Side-chain replacements in an antibody Fv directed at a bacterial UPF0033 domain-containing protein

An arginine on a loop of the target, a bacterial UPF0033 domain-containing protein, lies where two heavy-chain loops of the starting antibody meet. The site extends over strands bearing both aliphatic and charged side chains, covered mostly by the heavy chain, and a helical surface facing the light chain. All structures and binding outcomes described here are computed, not measured.

Target sequence: MTSAKILDVRGLSCPEPAMLTREALLSLGKGTLIVLSDSATSCHNIERTGKLAGWKAEVADEDDHSYRITLTK

Starting Fv: VH: QVQLVQSGAEVKKPGSSVKVSCKASGYTFTSYFINWVRQAPGQGLEWMGWIYPREDYTYYNPKFKGRVTITADKSTSTAYMELSSLRSEDTAVYYCARNARGRILAYWGQGTTVTVSS VL: DIVMTQSPDSLAVSLGERATINCRSSQSLGGLLGYQMLEWYQQKPGQPPKLLIYKASNRASGVPDRFSGSGSGTDFTLTISSLQAEDVAVYYCFHNYLDDFTFGGGTKVEIK

Backbone model:
């Protein structure tokens, strides 16, 4: 069983998903953050936000039209 | 229509364990969190933890010091909360709740009364 | 660890009058970006809680206009502009962000 921090921003409009992600990354400093998004635009913005903050980003499409972005540092 | 249906009331002795079920329907079970919240008689709401069933990720309120275990069975779309080493203070109504719009608790089960008495 | 403190513990209000419930957090909920992650829930006797307000001031679907939320930072308010009989309940604020999942202690609203 793994424990990770998860931020669910589905149902939120630009720019809230990326802004909340940036705030979460600043709070964590390092580790693993999983972000759940329901928009390709917000997914790309979240991925970019993570990379600019020095985090590694990996994106997975899920079968319910959602995206899971895994940010690690 | 999103529905969360919980198992029936339980009467337990101190020191034992209880496992409450929460059967979900009307949505893709693996895509949303199930939270557990309890309420002692005459008291407020207390958040216990959540599970994200797709990955079996869990997070627990440290107040319970490892006494709570939350699991999910994807084949039956059912989440479980197990509380061990029961004390009289654990007498409460236990709710499951699914998130919506990020993390808001929009859908609630009917509650399960757990009574811990000698 | 964020502590959510509600006041008053109970409140008696005449039908049609304004009810005001306060919630204070031990830390600012607005973060660096000002996004207020505070919710209000209504719980009637024998029922599970029901979402009223999210993001401090947004009414959930189906919630009457008499319910409004306001505030930012550490101080938040739920207002019922004209109390109705069906509004007799306990009201809870809730902060839900990352590792912080904390209910306030509740405010019981009764008819005077």
């Amino acid at each position: 069983m793994t424990s990770a921090k998860i931020l669910d921003v589905r149902g939120l409009s630009c720019p809230e998903p990326a802004m909340l992600t940036r705030e979460a990354l600043l709070s964590l400093g390092k580790g693993t953050l999983i972000v759940l998004s329901d928009s390709a635009t917000s997914c790309h913005n979240i991925e970019r936000t993570g990379k600019l903050a020095g985090w590694k980003a990996e994106v997975a499409d899920e079968d319910d039209h959602s995206y899971r972005i895994t940010l690690t540092k | 229509q999103v529905q969360l249906v919980q198992s029936g009331a339980e009467v337990k002795k101190p020191g034992s364990s209880v496992k409450v079920s929460c059967k979900a329907s009307g949505y893709t079970f693996t895509s949303y969190f199930i939270n557990w919240v309890r309420q002692a008689p005459g008291q407020g709401l207390e958040w216990m933890g959540w599970i994200y069933p797709r990955e079996d990720y869990t997070y627990y309120n440290p107040k319970f010091k490892g006494r709570v275990t939350i699991t999910a069975d994807k084949s039956t779309s059912t989440a479980y909360m197990e509380l061990s080493s029961l004390r009289s203070e654990d007498t409460a109504v236990y709710y499951c709740a699914r998130n919506a719009r990020g993390r808001i608790l929009a859908y609630w089960g009917q509650g399960t009364t757990v009574t811990v008495s000698s | 660890d964020i502590v959510m403190t509600q006041s008053p513990d109970s409140l008696a209000v005449s039908l049609g009058e304004r009810a005001t419930i306060n919630c204070r957090s031990s830390q600012s909920l607005g973060g660096l970006l000002g996004y207020q992650m505070l919710e209000w829930y209504q719980q009637k006797p024998g029922q599970p809680p029901k979402l009223l307000i999210y993001k401090a001031s947004n009414r959930a679907s189906g919630v009457p206009d008499r319910f409004s939320g306001s505030g930012s930072g550490t101080d938040f308010t739920l207002t019922i502009s004209s109390l109705q009989a069906e509004d007799v309940a306990v009201y809870y604020c809730f902060h839900n962000y990352l590792d912080d999942f904390t209910f306030g202690g509740g405010t019981k609203v009764e008819i005077k």

Residues are numbered sequentially along each chain, not by an antibody convention. Each mutant is made from and compared with the current lead, initially the starting Fv.

The heavy Y57K/light L32I mutant shows improved predicted binding and becomes the current lead. In CDR-H2, heavy Tyr57 rests against target Thr2, Ile6 and Ile34; lysine keeps the Ile6 contact and hydrogen-bonds to the backbone of target Ala4. In CDR-L1, light Ile32 retains a backbone hydrogen bond to target Glu23 and adds a nonpolar contact with Leu26. Neighbouring contacts also change, and neither replacement can be credited alone.

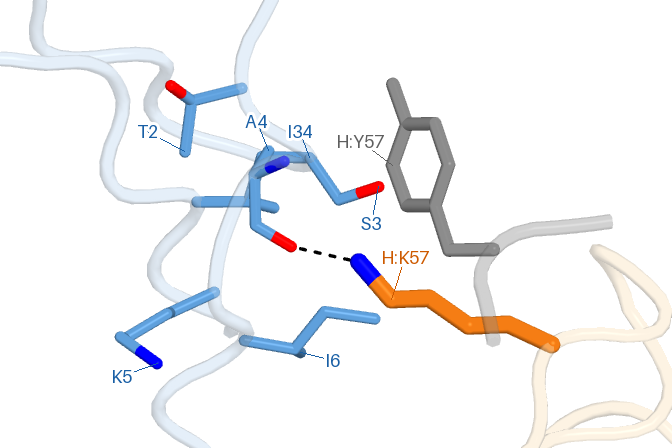
Heavy Y57K, with the old side chain in gray, the new one in orange, and target residues including Thr2, Ala4, Ile6 and Ile34 in blue. Dashes in these pictures mark polar contacts in a single prediction; a bond that most other predictions lack is treated as absent in the text.

For light Y97A, binding is expected to fall sharply. The CDR-L3 tyrosine lies against target Glu23 and Ala24 and hydrogen-bonds to the backbone of Leu20 and Ala24. The mutant cannot be placed reliably on the target, perhaps because a methyl group covers too little of this helix.

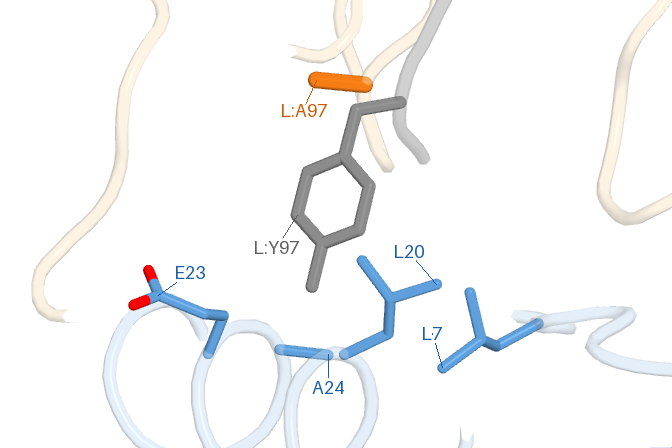
Light Y97A beside target Leu7, Leu20, Glu23 and Ala24.

With light Y97F, predicted affinity improves, and the replacement is carried forward. Phenylalanine gives up the hydrogen bonds but stays against target Glu23 and Ala24 and also reaches Leu7. The ring thus appears to be the useful part of the tyrosine, while the hydroxyl may not repay the cost of removing it from water.

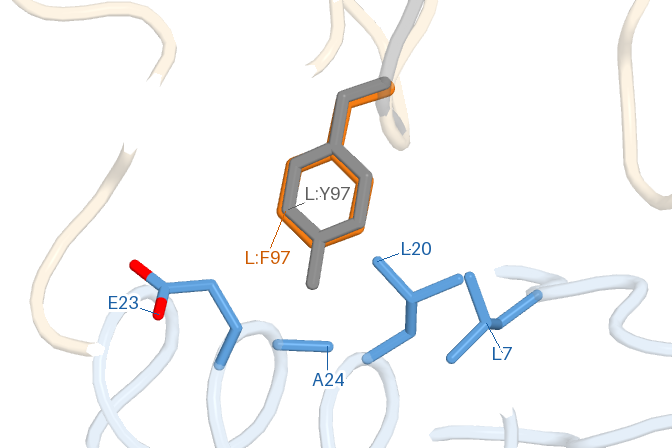
Light Y97F with target Leu7, Leu20, Glu23 and Ala24.

The prediction for heavy N99R is weaker binding than the current lead. Heavy Asn99, in CDR-H3, hydrogen-bonds to target Asp8, whereas arginine finds no lasting partner despite its complementary charge and may be too long for the space. Heavy Arg101 gains a salt bridge to target Asp38, but light Tyr35 loses its hydrogen bond to target Glu16.

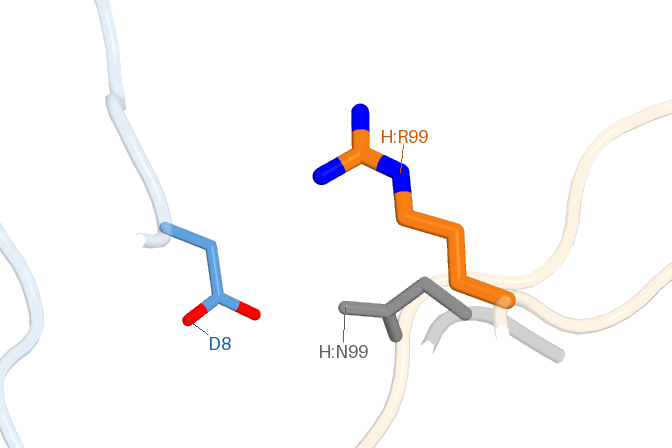
Heavy N99R near target Asp8.

Heavy R101Y/light D99N is predicted to leave the antibody less able to bind. Either residue at heavy position 101 only grazes target Arg10, Gly11 and Leu12. Light Asn99 remains against target Lys5 but, being neutral, loses the aspartate's salt bridge, and heavy Lys57 loses its bond to target Ala4. The missing charge pair is a plausible cause, although this mutant does not separate the replacements.

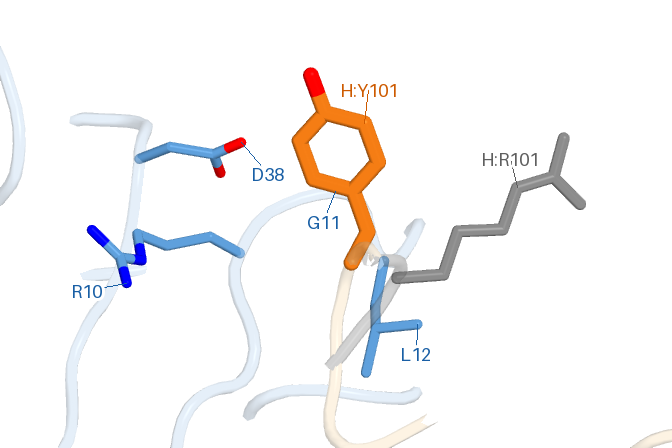
Heavy R101Y with target Arg10, Gly11, Leu12 and Asp38.

The light L33Q mutant shows essentially unchanged predicted binding and is not retained. Light Leu33, in CDR-L1, contacts target Arg22 and Glu23, with a backbone hydrogen bond to the latter. Glutamine lies against target Met19 instead, which suggests that one helix contact can stand in for another here.

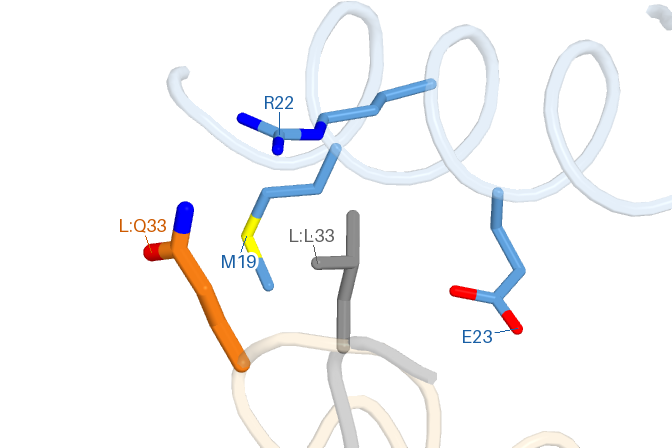
Light L33Q alongside target Met19, Arg22 and Glu23.

For heavy Y52M, a large fall in binding is expected. The CDR-H2 tyrosine sits on target Leu36, whereas methionine settles on Ile6, and heavy Ser31 and Arg54 both lose polar links to target Asp64. A flexible side chain may support the surrounding loops less well than a rigid ring.

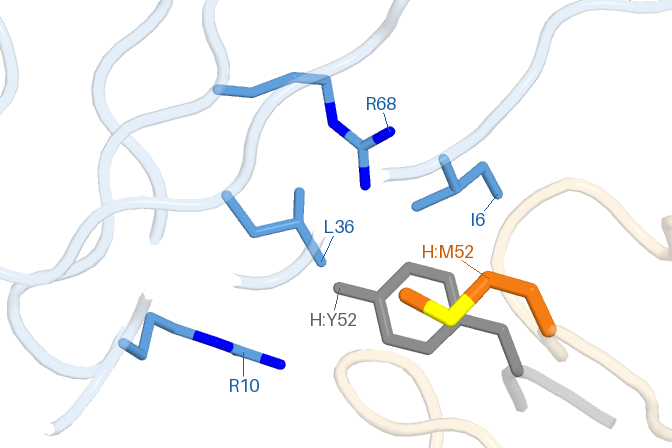
Heavy Y52M among target Ile6, Arg10, Leu36 and Arg68.

With heavy N99D/R101Y, computed affinity worsens greatly. The antibody shifts on the target, and heavy Asp99, lacking the former hydrogen bond to target Asp8, pairs with Arg68 while lying near the like-charged Glu62. Heavy Tyr101 now contacts target Leu36 and hydrogen-bonds to Glu62 and Asp64. Repulsion from target Asp8 may drive the shift, though both replacements could contribute. New contacts in a displaced complex need not make up for those lost.

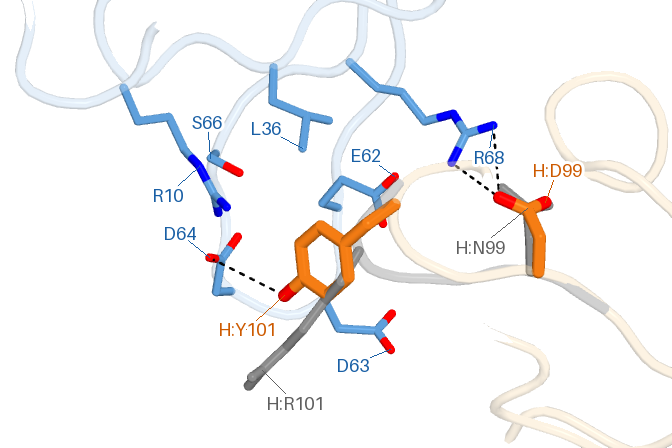
Heavy N99D/R101Y, with the old binder laid onto the new pose, near target Leu36, Glu62, Asp64 and Arg68.

Light F97R is modelled as binding more weakly than the current lead. The ring's contacts with target Leu7, Glu23 and Ala24 disappear, and arginine forms no stable ones of its own. Even with a glutamate nearby, this patch seems to prefer a flat, nonpolar partner to a positive charge.

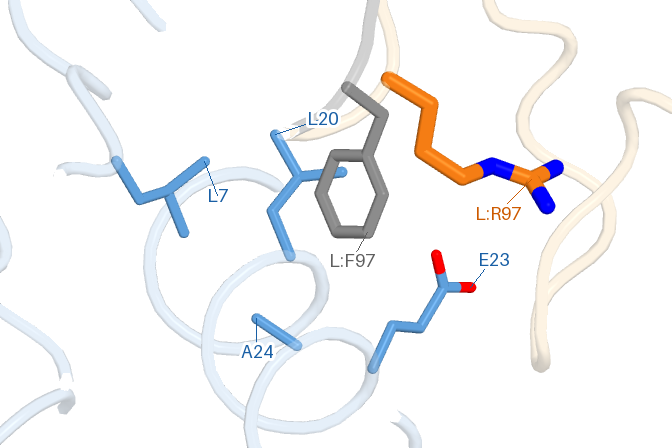
Light F97R beside target Leu7, Leu20, Glu23 and Ala24.

Light Y35E is expected to leave the antibody far less able to bind. Light Tyr35, in CDR-L1, covers target Glu16, Met19 and Leu20 and hydrogen-bonds to Glu16. No dependable arrangement emerges for the mutant complex. Glutamate probably both removes hydrophobic cover and brings a negative charge toward target Glu16.

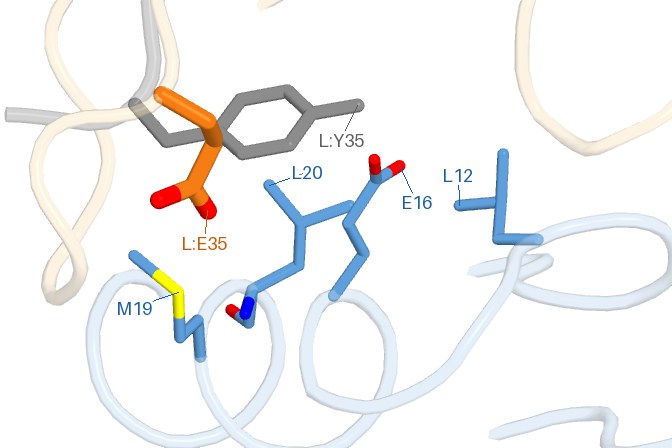
Light Y35E, laid onto the earlier design's pose, with target Leu12, Glu16, Met19 and Leu20.

The heavy Y52S mutant shows greatly reduced predicted binding. The ring that meets target Leu36 is gone, and the antibody's placement becomes uncertain. Since neither a small hydroxyl-bearing residue nor the hydrophobic methionine substitutes for tyrosine, aromatic shape is likely what matters.

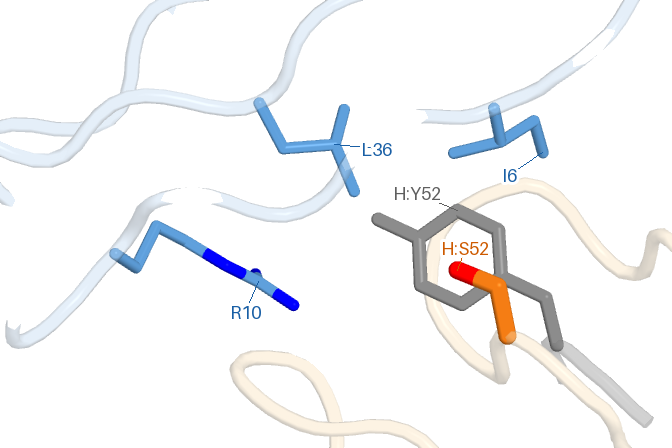
Heavy Y52S near target Ile6, Arg10 and Leu36.

For light G31K, binding is expected to fall. Glycine at this CDR-L1 position hardly meets target Glu23, while lysine lies against it and forms a backbone hydrogen bond. Light Ile32 gains contacts too, but light Leu33 loses its bond to target Glu23 and its contact with Arg22. The loop may need glycine's conformational freedom to sit well.

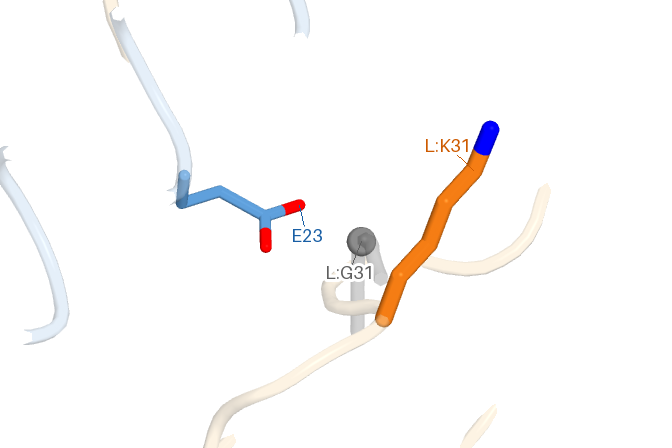
Light G31K beside target Glu23.

With heavy K57L/R101V, predicted affinity drops steeply. Heavy Leu57 still touches target Ile6 but cannot supply lysine's hydrogen bond to the Ala4 backbone. Heavy Val101 gains a contact with target Gly11, and light Tyr35 loses its bond to target Glu16. Removing the lysine's amino group may matter, but the valine's share is unknown.

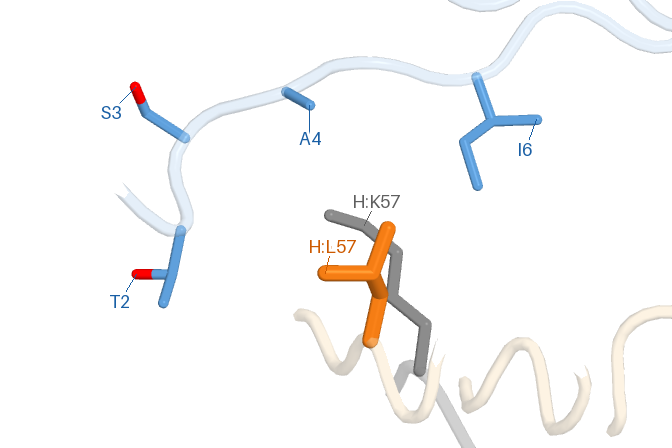
Heavy K57L with target Thr2, Ser3, Ala4 and Ile6.

The prediction for heavy Y32S/light F97Y is weakened binding relative to the current lead. In CDR-H1, serine loses the contact that heavy Tyr32 makes with target Arg10. Light Tyr97 regains hydrogen bonds to the backbone of target Leu20 and Ala24, but of the phenylalanine's packing partners keeps only Leu7. The result agrees with the earlier preference for phenylalanine and leaves the serine's own effect unresolved.

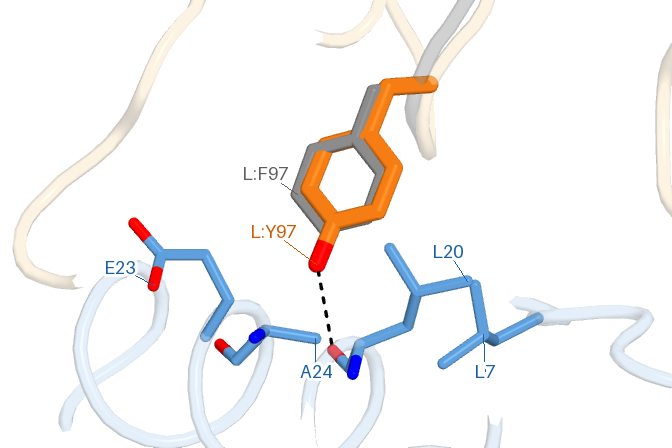
Light F97Y among target Leu7, Leu20, Glu23 and Ala24.

Heavy R101Y alone is predicted to leave the antibody about as able to bind, and the current lead stands. Like arginine, tyrosine merely brushes target Arg10, Gly11 and Leu12. This tolerance points to light D99N and heavy N99D as the likely liabilities in the earlier pairs, although effects need not be additive.

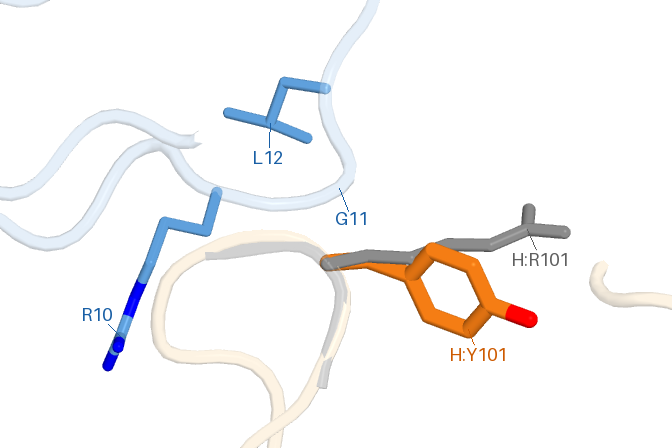
Heavy R101Y alongside target Arg10, Gly11 and Leu12.

The heavy G102H mutant shows much weaker predicted binding. Heavy Gly102, in CDR-H3, forms a main-chain hydrogen bond with the backbone of target Arg10. Histidine loses this bond and touches target Leu12, while heavy Arg101 comes near the like-charged target Arg10 and pairs with Asp38. A bulky side chain probably prevents the two backbones from approaching closely.

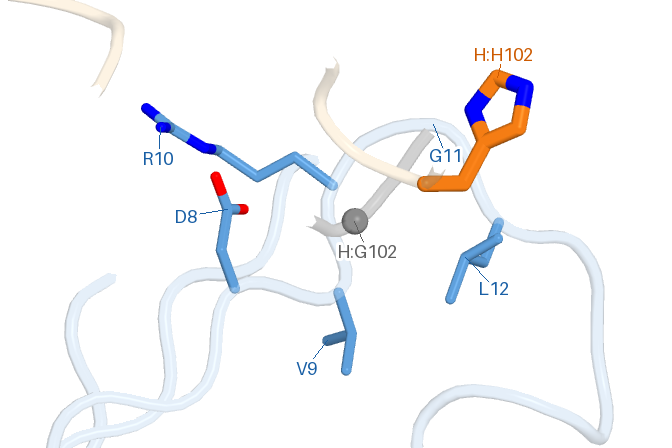
Heavy G102H with target Asp8, Val9, Arg10, Gly11 and Leu12.

For heavy E55D, binding is expected to rise, and this mutant becomes the current lead. Both acids form a salt bridge from CDR-H2 to target Arg68, so the contacts do not explain the gain. The shorter aspartate may give up less flexibility in making the same pair.

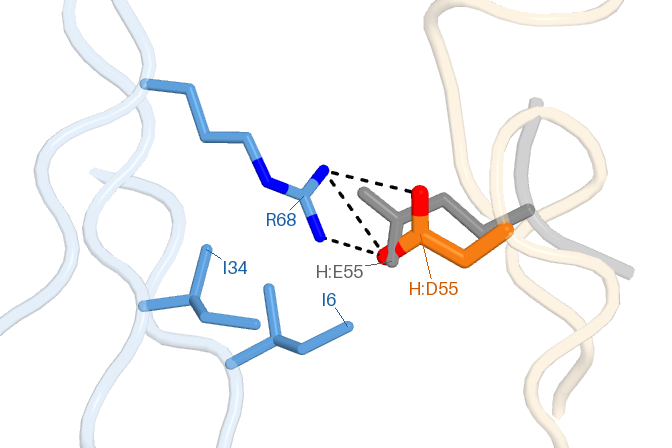
Heavy E55D near target Ile6, Ile34 and Arg68.

The best design overall carries heavy E55D/Y57K and light L32I/Y97F. It is predicted to bind far better than the starting Fv, with moderate confidence in the modelled interface.

Final Fv: VH: QVQLVQSGAEVKKPGSSVKVSCKASGYTFTSYFINWVRQAPGQGLEWMGWIYPRDDKTYYNPKFKGRVTITADKSTSTAYMELSSLRSEDTAVYYCARNARGRILAYWGQGTTVTVSS VL: DIVMTQSPDSLAVSLGERATINCRSSQSLGGILGYQMLEWYQQKPGQPPKLLIYKASNRASGVPDRFSGSGSGTDFTLTISSLQAEDVAVYYCFHNFLDDFTFGGGTKVEIK

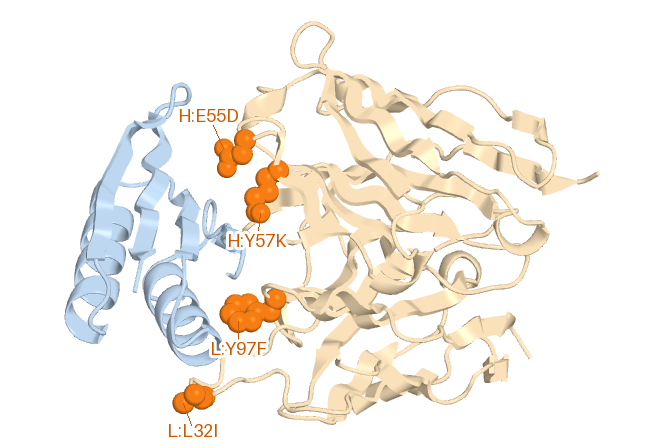
The whole final complex, with the target in pale blue, the antibody in pale orange and side chains that differ from the start as orange spheres.

Against this target, the predictions favor aromatic rings on the helix and strands: phenylalanine at light 97 against target Leu7, Glu23 and Ala24, tyrosine at light 35 over target Glu16 and Leu20, and tyrosine at heavy 52 on target Ile6 and Leu36. Near target Asp8 and Arg10 they favor compact, neutral residues, namely heavy Asn99 and Gly102. Acidic side chains appear useful opposite the target's basic strand residues, with heavy Asp55 facing target Arg68 and, less certainly, light Asp99 facing target Lys5. Heavy Lys57 and light Ile32 are favored as a pair, reaching target Ala4 and Leu26, respectively.

Heavy 101 tolerates tyrosine and light 33 tolerates glutamine, without predicted gain. The predictions argue against exchanging the three rings for small, flexible or charged side chains, placing either charge at heavy 99, and adding bulk at heavy Gly102 or light Gly31, even where the larger residue makes a new contact.